# An antibody Fv against CueR, one replacement at a time

The antibody covers a largely helical surface of the HTH-type transcriptional regulator CueR from Pseudomonadota. Two separate stretches of the target chain form this surface, which mixes charged side chains with aromatic and aliphatic ones. All structures and outcomes described here are computational predictions, and none comes from an assay.

Target sequence: MNIGDVSARTGLPAKTIRYYEDINLIKPLRDDNGYRRFREQDVHKLNFLGRARALGFTIEDCRTLLALYEDETRASADVKQVARDHLAQVEAKIADLNAMRETLSHLIDACAGDDRPDCPILQDLGGKG

Starting heavy and light variable domains: VH: QVQLVQSGAEVKKPGASVKVSCKASGYTDFDDIIHWVRQAPGQGLEWMGYILPLIDLTKYNEKFKGKATMTSDTSASTAYMELSSLRSDDTAVYYCARSTAENPYALDYWGQGTTVTVSS VL: DIVMTQSPSTLSASVGDRVTITCKASQSIEDYLAWYQQKPGKAPKLLISDASTLQSGVPSRFSGSGSGTEFTLTISSLQPDDFATYFCQQTLETPLTFGQGTKLEIK

Predicted starting complex, target first:
């Protein structure tokens, strides 16, 4: 299976697949002409990586998760811990975004939104944080 | 908005080394890739390699293996490129540039460049 | 390595002209091509990725087209700010490779 077929099956752009090879997340075979040849196991790894990236896992997390996926001696607790650490990061980002939303909502409510020059939004942005 | 700020211009003698810094600020992602690109006087752009700071992974253009060493300090949000055994033909502007894991080979933000001049 | 070849090397034009710059790849790169603008003494600026996707903040008078081995950058109505050197770059694989550049000069 060539890189074009794999791109169509996984939904990953060819440049992304090449990047994952470049950083050693996948190791496809090479044919006699030097073209990449992907096995079904390579397609499974790429689908795994695509889903992990969609959940916001970093490349480092993807390396760890893929290693655990391939390790038959793995403990499911190790996989769970990687996911918990990532969930904590996601939850912290959500809290920051909620605080940002509340600040903007408050400033919008306080701004008259007319042709007067007074604007709490500009006053807040002009201040030092 | 991502901003890349590079260290200042350097004048060196042949045989010396130089270390150029590239500090990222603004919104950045852990998976951001830092590339190094050189431009000799009156010449085009030449890709030297990249570093993925999160996992300290480097990829070099074969032409620059042994000449360039790329490192990073993630706590300082700074990437470095060291050029060794400088020669006059190493005189160039050296840029750092960023890409994301989603579009790893398109360079969407560039540093201002660092001029390295090698003269006796 | 994938060799990128631009034409012309230099292009003279006037404000308001429509200009086209061509980039050829030594092998198919599908649509994995970027265009950069560089002004004297400044860093390159990404204009277009994936052959035709305009970057945020880039004026709509810039457009890109092509796939496979032949690509074009078009400026529909040249503005004074557009006089610069333009580079194409394949974004398919390492080593990343650039065209030699096209200098767009005021007539």
């Amino acid at each position: 299976m060539n890189i074009g077929d794999v791109s169509a099956r996984t939904g990953l752009p060819a440049k992304t697949i090449r990047y994952y090879e470049d950083i050693n997340l996948i190791k496809p075979l090479r044919d006699d002409n030097g073209y990449r040849r992907f096995r079904e196991q390579d397609v499974h790894k790429l689908n795994f990586l695509g889903r992990a990236r969609a959940l916001g896992f970093t490349i480092e997390d993807c390396r760890t998760l893929l290693a655990l996926y391939e390790d038959e001696t793995r403990a499911s607790a190790d996989v769970k811990q990687v996911a918990r650490d990532h969930l904590a990061q996601v939850e912290a980002k959500i809290a920051d975004l909620n605080a940002m939303r509340e600040t903007l909502s408050h400033l919008i409510d306080a701004c008259a939104g007319d042709d007067r020059p007074d604007c709490p939004i500009l006053q807040d942005l002009g201040g030092k944080g | 908005q991502v901003q890349l700020v590079q260290s200042g211009a350097e004048v060196k003698k042949p045989g010396a080394s130089v270390k150029v810094s590239c500090k990222a600020s603004g919104y950045t992602d852990f998976d951001d890739i830092i590339h190094w690109v050189r431009q000799a006087p009156g010449q085009g752009l030449e890709w030297m390699g990249y570093i993925l700071p999160l996992i300290d992974l480097t990829k070099y253009n074969e032409k620059f293996k042994g000449k360039a060493t790329m490192t990073s300090d993630t706590s300082a949000s700074t990437a470095y490129m060291e050029l060794s055994s400088l020669r006059s033909d190493d005189t160039a502007v050296y840029y750092c540039a960023r890409s994301t894991a989603e579009n790893p080979y398109a360079l969407d933000y560039w540093g201002q460049g660092t001029t390295v001049t090698v003269s006796s | 390595d994938i060799v990128m070849t631009q034409s012309p090397s230099t292009l003279s034009a006037s404000v308001g002209d429509r200009v086209t710059i061509t980039c050829k790849a030594s092998q198919s790169i599908e649509d994995y091509l970027a265009w950069y603008q560089q002004k004297p003494g400044k860093a390159p600026k990404l204009l277009i990725s994936d052959a035709s996707t305009l970057q945020s903040g880039v004026p709509s008078r810039f457009s890109g087209s092509g796939s496979g081995t032949e690509f074009t950058l078009t400026i529909s109505s040249l503005q004074p700010d557009d006089f610069a050197t333009y580079f194409c770059q394949q974004t398919l694989e390492t080593p990343l490779t650039f065209g030699q550049g096209t200098k767009l000069e005021i007539k």

Residues are numbered sequentially along each chain, not by an antibody convention. Antibody residues are labelled heavy or light, and the CDRs are their binding loops.

The first target stretch presents positive Lys15 and Arg18, aromatic Tyr19, negative Asp22 and hydrophobic Ile23. The second presents Arg53, Thr58, Ile59, Glu60 and Arg63. Each variant is made from and compared with the reference, meaning the best design so far, which at first is the starting antibody.

## 1. Light L92H

The light L92H change seems to do nothing for predicted binding. Light Leu92, in CDR-L3, rests against target Arg18. Histidine keeps that packing and adds hydrogen bonds to the arginine through its side chain and backbone. Nearby, light Glu30 takes over from light Glu93 in forming a salt bridge with target Arg18, and light Tyr32 loses contact with target Pro13. These gains and losses may cancel, and the reference stays.

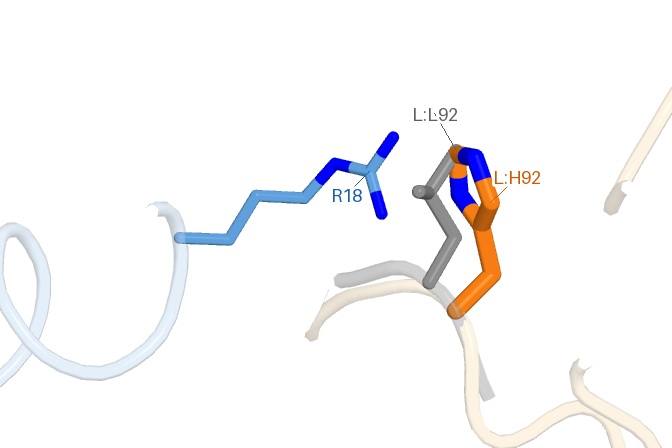
Light L92H beside target Arg18, with the old side chain in gray, the new one in orange and the target in blue. Only one of the repeated predictions is pictured each time, with dashes for its possible hydrogen bonds; only those that persist from model to model count as bonds in the text.

## 2. Light L92E

The predicted effect of light L92E on binding is neutral. Glutamate lies against target Arg18 as leucine does and adds a salt bridge, a close pairing of opposite charges. Charged groups must shed some water to pair, and that cost may offset the attraction here. Leucine is kept.

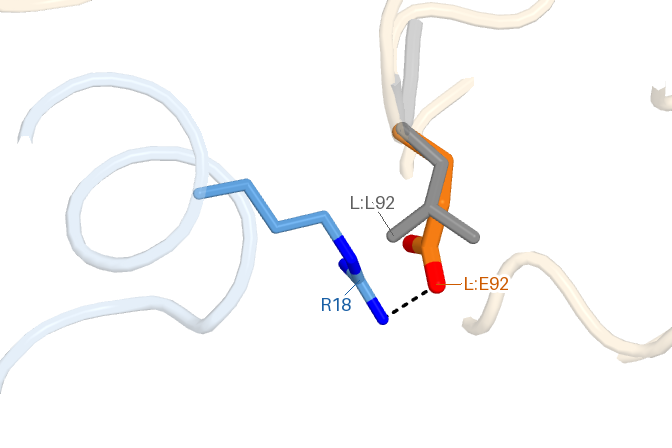
Light L92E with target Arg18.

## 3. Light Y32W

Per the model, light Y32W probably impairs recognition of the target severely. Light Tyr32, in CDR-L1, lies against target Pro13, Ala14 and Lys15 and hydrogen-bonds to the backbone of that alanine. With tryptophan, the antibody cannot be placed reliably, so there are no new contacts to interpret. The larger ring system may simply not fit here. The variant is set aside.

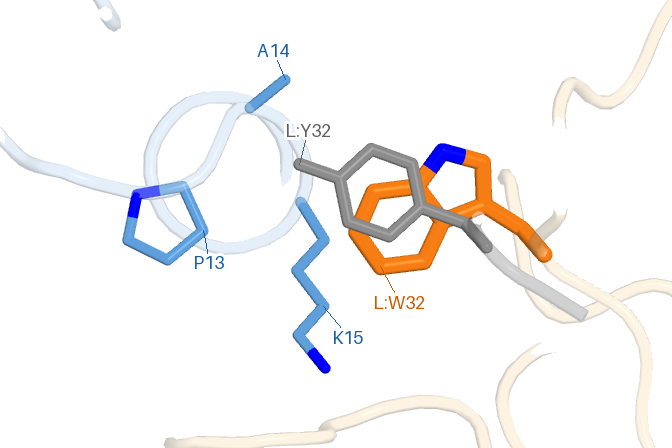
Light Y32W with target Pro13, Ala14 and Lys15.

## 4. Light Y32E

Given light Y32E, the antibody is predicted to bind the target better. Glutamate gives up the tyrosine's contacts with target Pro13 and Ala14, but stays against target Lys15 and forms a salt bridge with it. That lysine now pairs with both light Glu32 and light Asp50.

Elsewhere, heavy Tyr50 gains contact with target Ile23, heavy Ala101 leaves target Ile59, and the salt bridge to target Arg18 passes from light Glu93 to light Glu30. A plausible reading is that this positive patch is better served by a complementary charge than by an aromatic ring. This variant becomes the reference.

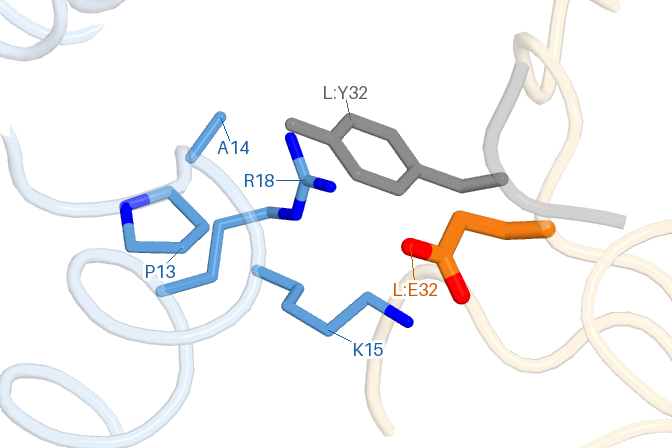
Light Y32E with target Pro13, Ala14, Lys15 and Arg18.

## 5. Heavy D31W

The heavy D31W change seems to hurt predicted binding badly. Heavy Asp31, in CDR-H1, does several jobs with a short side chain: it forms a salt bridge with target Arg53, fits against target Thr58 and Ile59, and hydrogen-bonds to the backbone of the latter. The tryptophan variant yields no trustworthy bound arrangement. A bulky, neutral ring probably cannot reproduce this compact polar network, and aspartate stays.

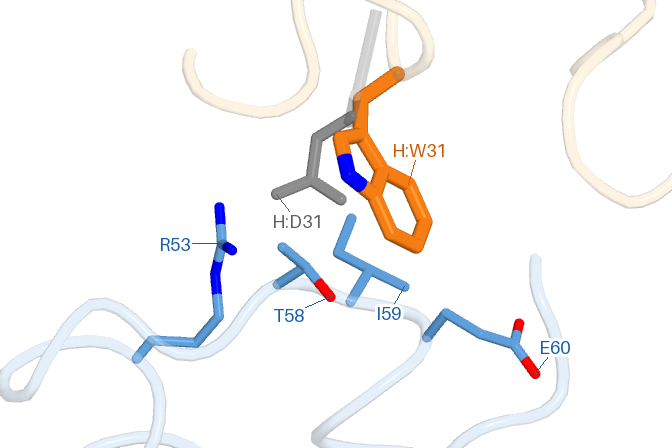
Heavy D31W with target Arg53, Thr58, Ile59 and Glu60.

## 6. Light L92E alongside light Glu32

The computed effect of light L92E on binding is again neutral, now in a reference carrying light Glu32. Glutamate preserves leucine's packing against target Arg18 and adds a salt bridge and a hydrogen bond from its own backbone. However, light Glu30 loses its bridge to the same arginine, which suggests that one acidic partner merely displaces another. The replacement is not carried forward.

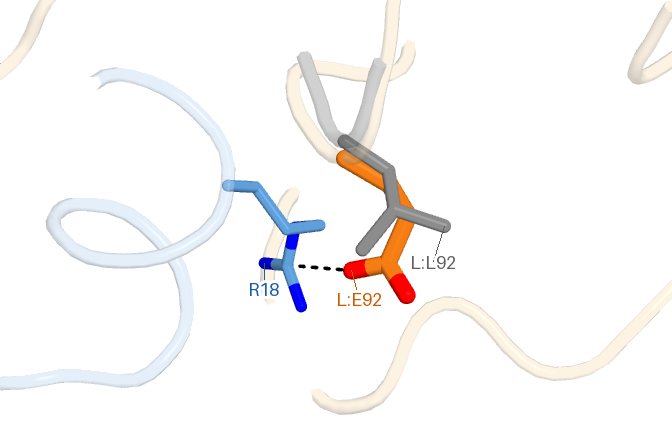
Light L92E in the light Glu32 background, with target Arg18.

## 7. Light L92Y

Per the model, light L92Y probably leaves recognition of the target intact. Tyrosine, like leucine, leans on target Arg18, and its backbone now hydrogen-bonds to that residue. Light Glu32 also gains a salt bridge to the arginine. The added contacts bring no evident benefit, so leucine remains. Leucine, histidine, glutamate and tyrosine all provide packing here, which may be all the position needs.

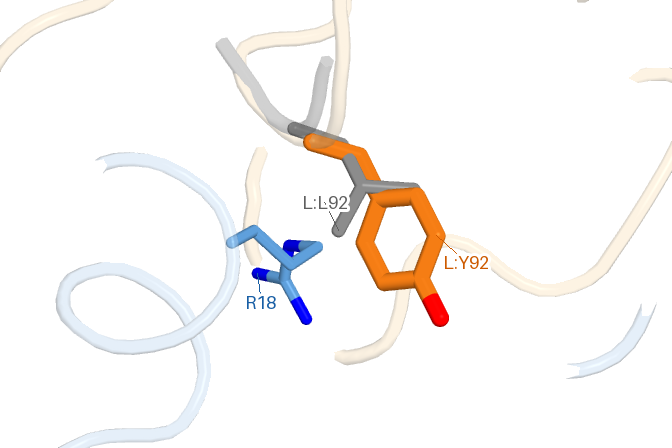
Light L92Y with target Arg18.

## 8. Heavy K59R

Given heavy K59R, the antibody is expected to bind the target no differently. Heavy Lys59, in CDR-H2, already sits against target Asp22 and forms a salt bridge with it. Arginine retains both interactions and adds hydrogen bonds to the backbone of target Asp22 and to target Asn24, in the adjoining loop. The positive charge that both residues share is plausibly what counts. The reference keeps lysine.

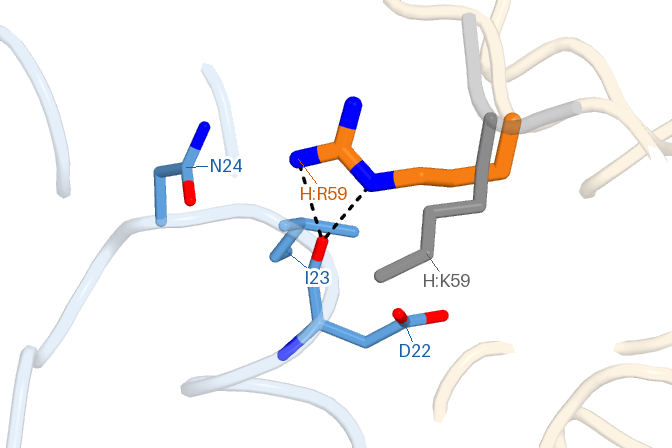
Heavy K59R with target Asp22, Ile23 and Asn24.

## 9. Heavy L54K

The heavy L54K change seems to help predicted binding. In the reference, heavy Leu54 of CDR-H2 presses against target Thr58 and Glu60, whereas lysine only grazes the glutamate. It is tempting to credit the opposite charges, but no salt bridge appears. The benefit may instead come from removing a branched hydrophobic side chain from a polar spot. This variant becomes the reference.

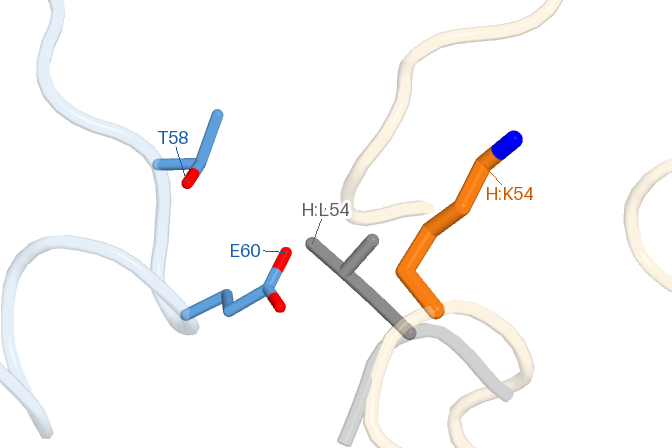
Heavy L54K with target Thr58 and Glu60.

## 10. Light E32R

The predicted effect of light E32R on binding is strongly detrimental. The replacement removes the glutamate that touches and pairs with target Lys15, and no dependable model of the complex results. Arginine would put a long, positive side chain near target Lys15 and Arg18, so repulsion, perhaps with crowding, is a likely cause. Light Glu32 is retained.

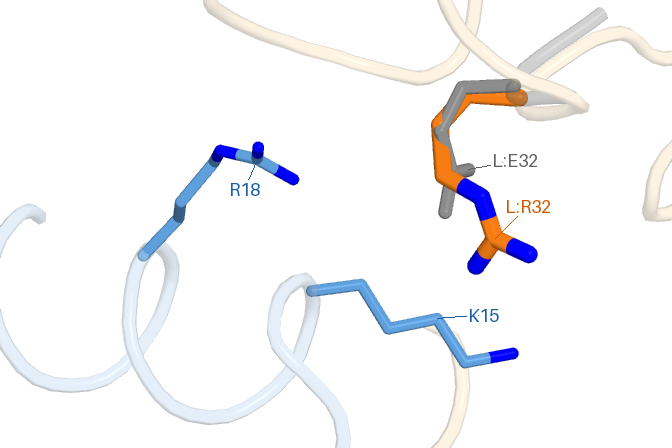
Light E32R with target Lys15 and Arg18.

## 11. Heavy D31M

Per the model, heavy D31M probably impairs recognition of the target greatly. Methionine holds no consistent contact with CueR, so the aspartate's salt bridge to target Arg53 and its interactions with target Thr58 and Ile59 all disappear. Heavy Leu52 picks up contact with target Ile23, evidently without making up the loss. Since flexible methionine and rigid tryptophan both fare poorly, the missing carboxylate is a likelier explanation than ring bulk alone. The reference is unchanged.

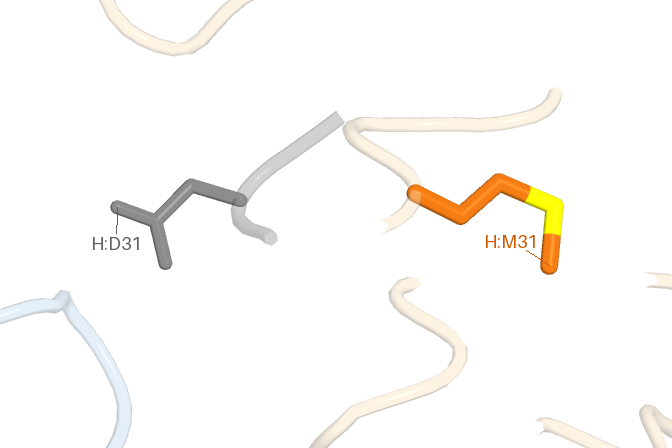
Heavy D31M, with the previous antibody superimposed on the new pose.

## 12. Heavy K54S

Given heavy K54S, the antibody is predicted to bind the target better. Serine, like lysine, hardly reaches target Glu60. The differences lie with its neighbours: heavy Leu52 now meets target Ile23, and heavy Ile55 gains contact with target Ile59.

A small polar residue may let CDR-H2 settle against these hydrophobic side chains. That fits the order of serine over lysine over leucine, and suggests that the position does not need a positive charge. The serine variant becomes the reference.

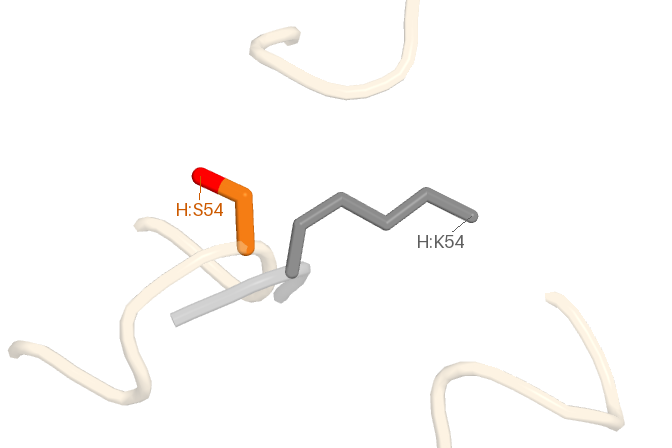
Heavy K54S, with no target residue near enough to be drawn.

## 13. Heavy L57D

The heavy L57D change seems to hurt predicted binding. Heavy Leu57, in CDR-H2, covers target Ile23, while aspartate makes only glancing contact. A short, charged side chain is probably a poor partner for that nonpolar surface.

The changes also spread. Heavy Leu52 leaves target Ile23, heavy Phe30 leaves target Thr58, and heavy Tyr50 loses its hydrogen bond to target Asp22. Heavy Thr28, Asp29 and Ile55 gain contacts with target Lys93, Thr58 and Ile23 respectively, but these apparently do not compensate. Leucine is kept.

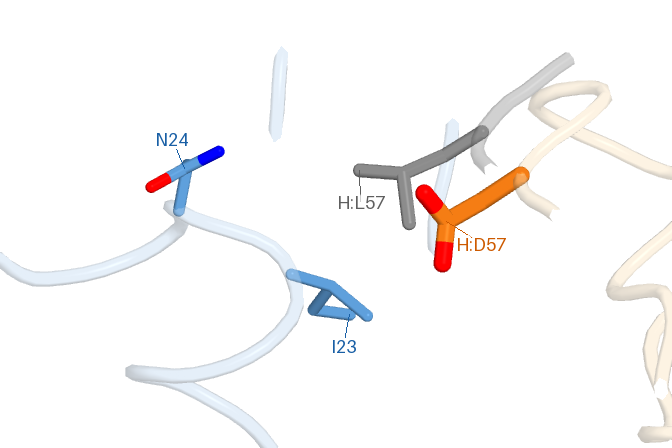
Heavy L57D with target Ile23 and Asn24.

## 14. Light D50E

The modelled effect of light D50E on binding is neutral. Light Asp50, in CDR-L2, forms a salt bridge with target Lys15, and glutamate does the same. The flexible lysine can presumably accommodate a partner that is one methylene group longer. Aspartate remains in the reference.

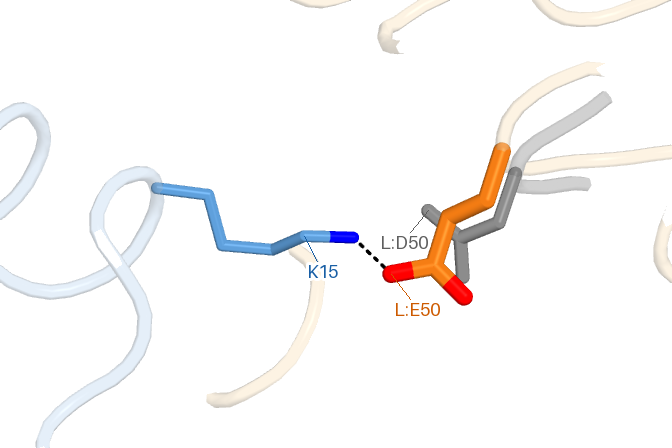
Light D50E with target Lys15.

## 15. Heavy I55T

Per the model, heavy I55T probably impairs recognition of the target. Heavy Ile55, in CDR-H2, lies along a target helix, touching Ile59, Glu60 and Arg63. Even charged residues like the last two offer nonpolar surface along their carbon chains. Threonine is similarly branched but smaller and more polar, and it reaches only target Glu60. The lost packing is the likely cost, and isoleucine stays.

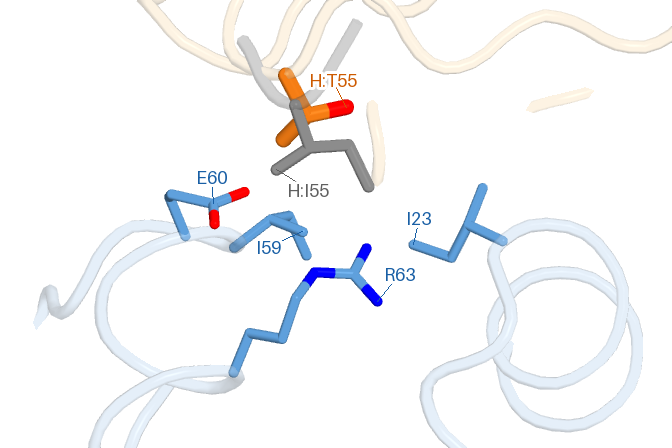
Heavy I55T with target Ile23, Ile59, Glu60 and Arg63.

## 16. Heavy E102Q

Given heavy E102Q, the antibody is expected to bind the target about as well as before. Heavy Glu102, in CDR-H3, forms a salt bridge with target Arg53. Glutamine, similar in shape but uncharged, loses the bridge and merely brushes target Lys15, Thr16 and Arg53, while heavy Leu52 gains contact with target Ile59. The bridge may be dispensable because heavy Asp31 also pairs with that arginine, or the new packing may offset its loss. The reference keeps glutamate.

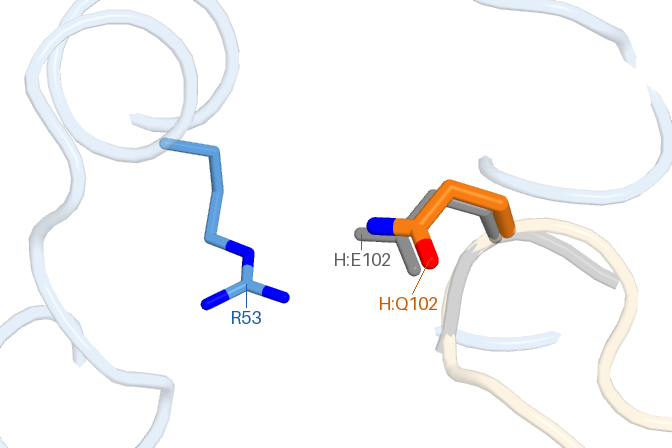
Heavy E102Q with target Arg53.

## The best-ranked design

Variant 12 ranks highest. It differs from the start by light Y32E and heavy L54S, and its predicted binding is far better, although the modelled interface carries only moderate confidence.

Final sequences: VH: QVQLVQSGAEVKKPGASVKVSCKASGYTDFDDIIHWVRQAPGQGLEWMGYILPSIDLTKYNEKFKGKATMTSDTSASTAYMELSSLRSDDTAVYYCARSTAENPYALDYWGQGTTVTVSS VL: DIVMTQSPSTLSASVGDRVTITCKASQSIEDELAWYQQKPGKAPKLLISDASTLQSGVPSRFSGSGSGTEFTLTISSLQPDDFATYFCQQTLETPLTFGQGTKLEIK

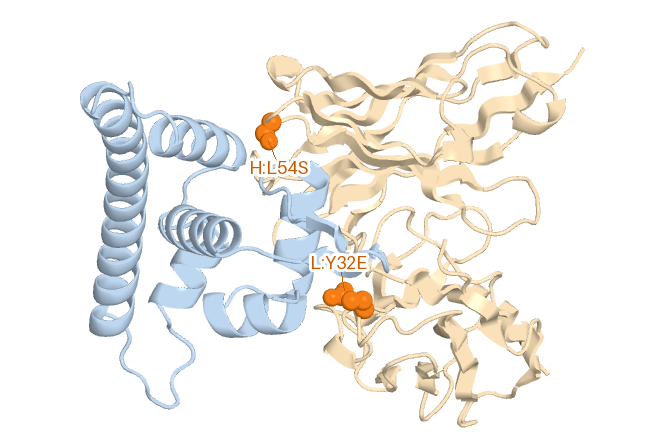
The whole final complex, with CueR in pale blue, the antibody in pale orange and the side chains that differ from the start as orange spheres.

## What CueR wants from a binder

The predictions favor acidic side chains facing the target's basic residues. Heavy 31 is best as aspartate, which engages both target Arg53 and the backbone of target Ile59. Light 32 is best as glutamate, paired with target Lys15 and accompanied by either acid at light 50.

In CDR-H2, they favor hydrophobic packing, with heavy Ile55 along the helix bearing target Ile59 and heavy Leu57 over target Ile23, together with a small polar residue at heavy 54. Either lysine or arginine at heavy 59 suits target Asp22. Heavy Ile33, Pro104 and Tyr105 pack around target Tyr19, though no variant tests their importance. Light 92 tolerates varied side chains, and heavy 102 accepts glutamine in place of glutamate.

The predictions argue against large nonpolar residues at heavy 31, tryptophan or arginine at light 32, and shorter polar or charged residues at heavy 55 and 57. They also offer little reward for extra hydrogen bonds or salt bridges to target Arg18 and Asp22, which already have partners.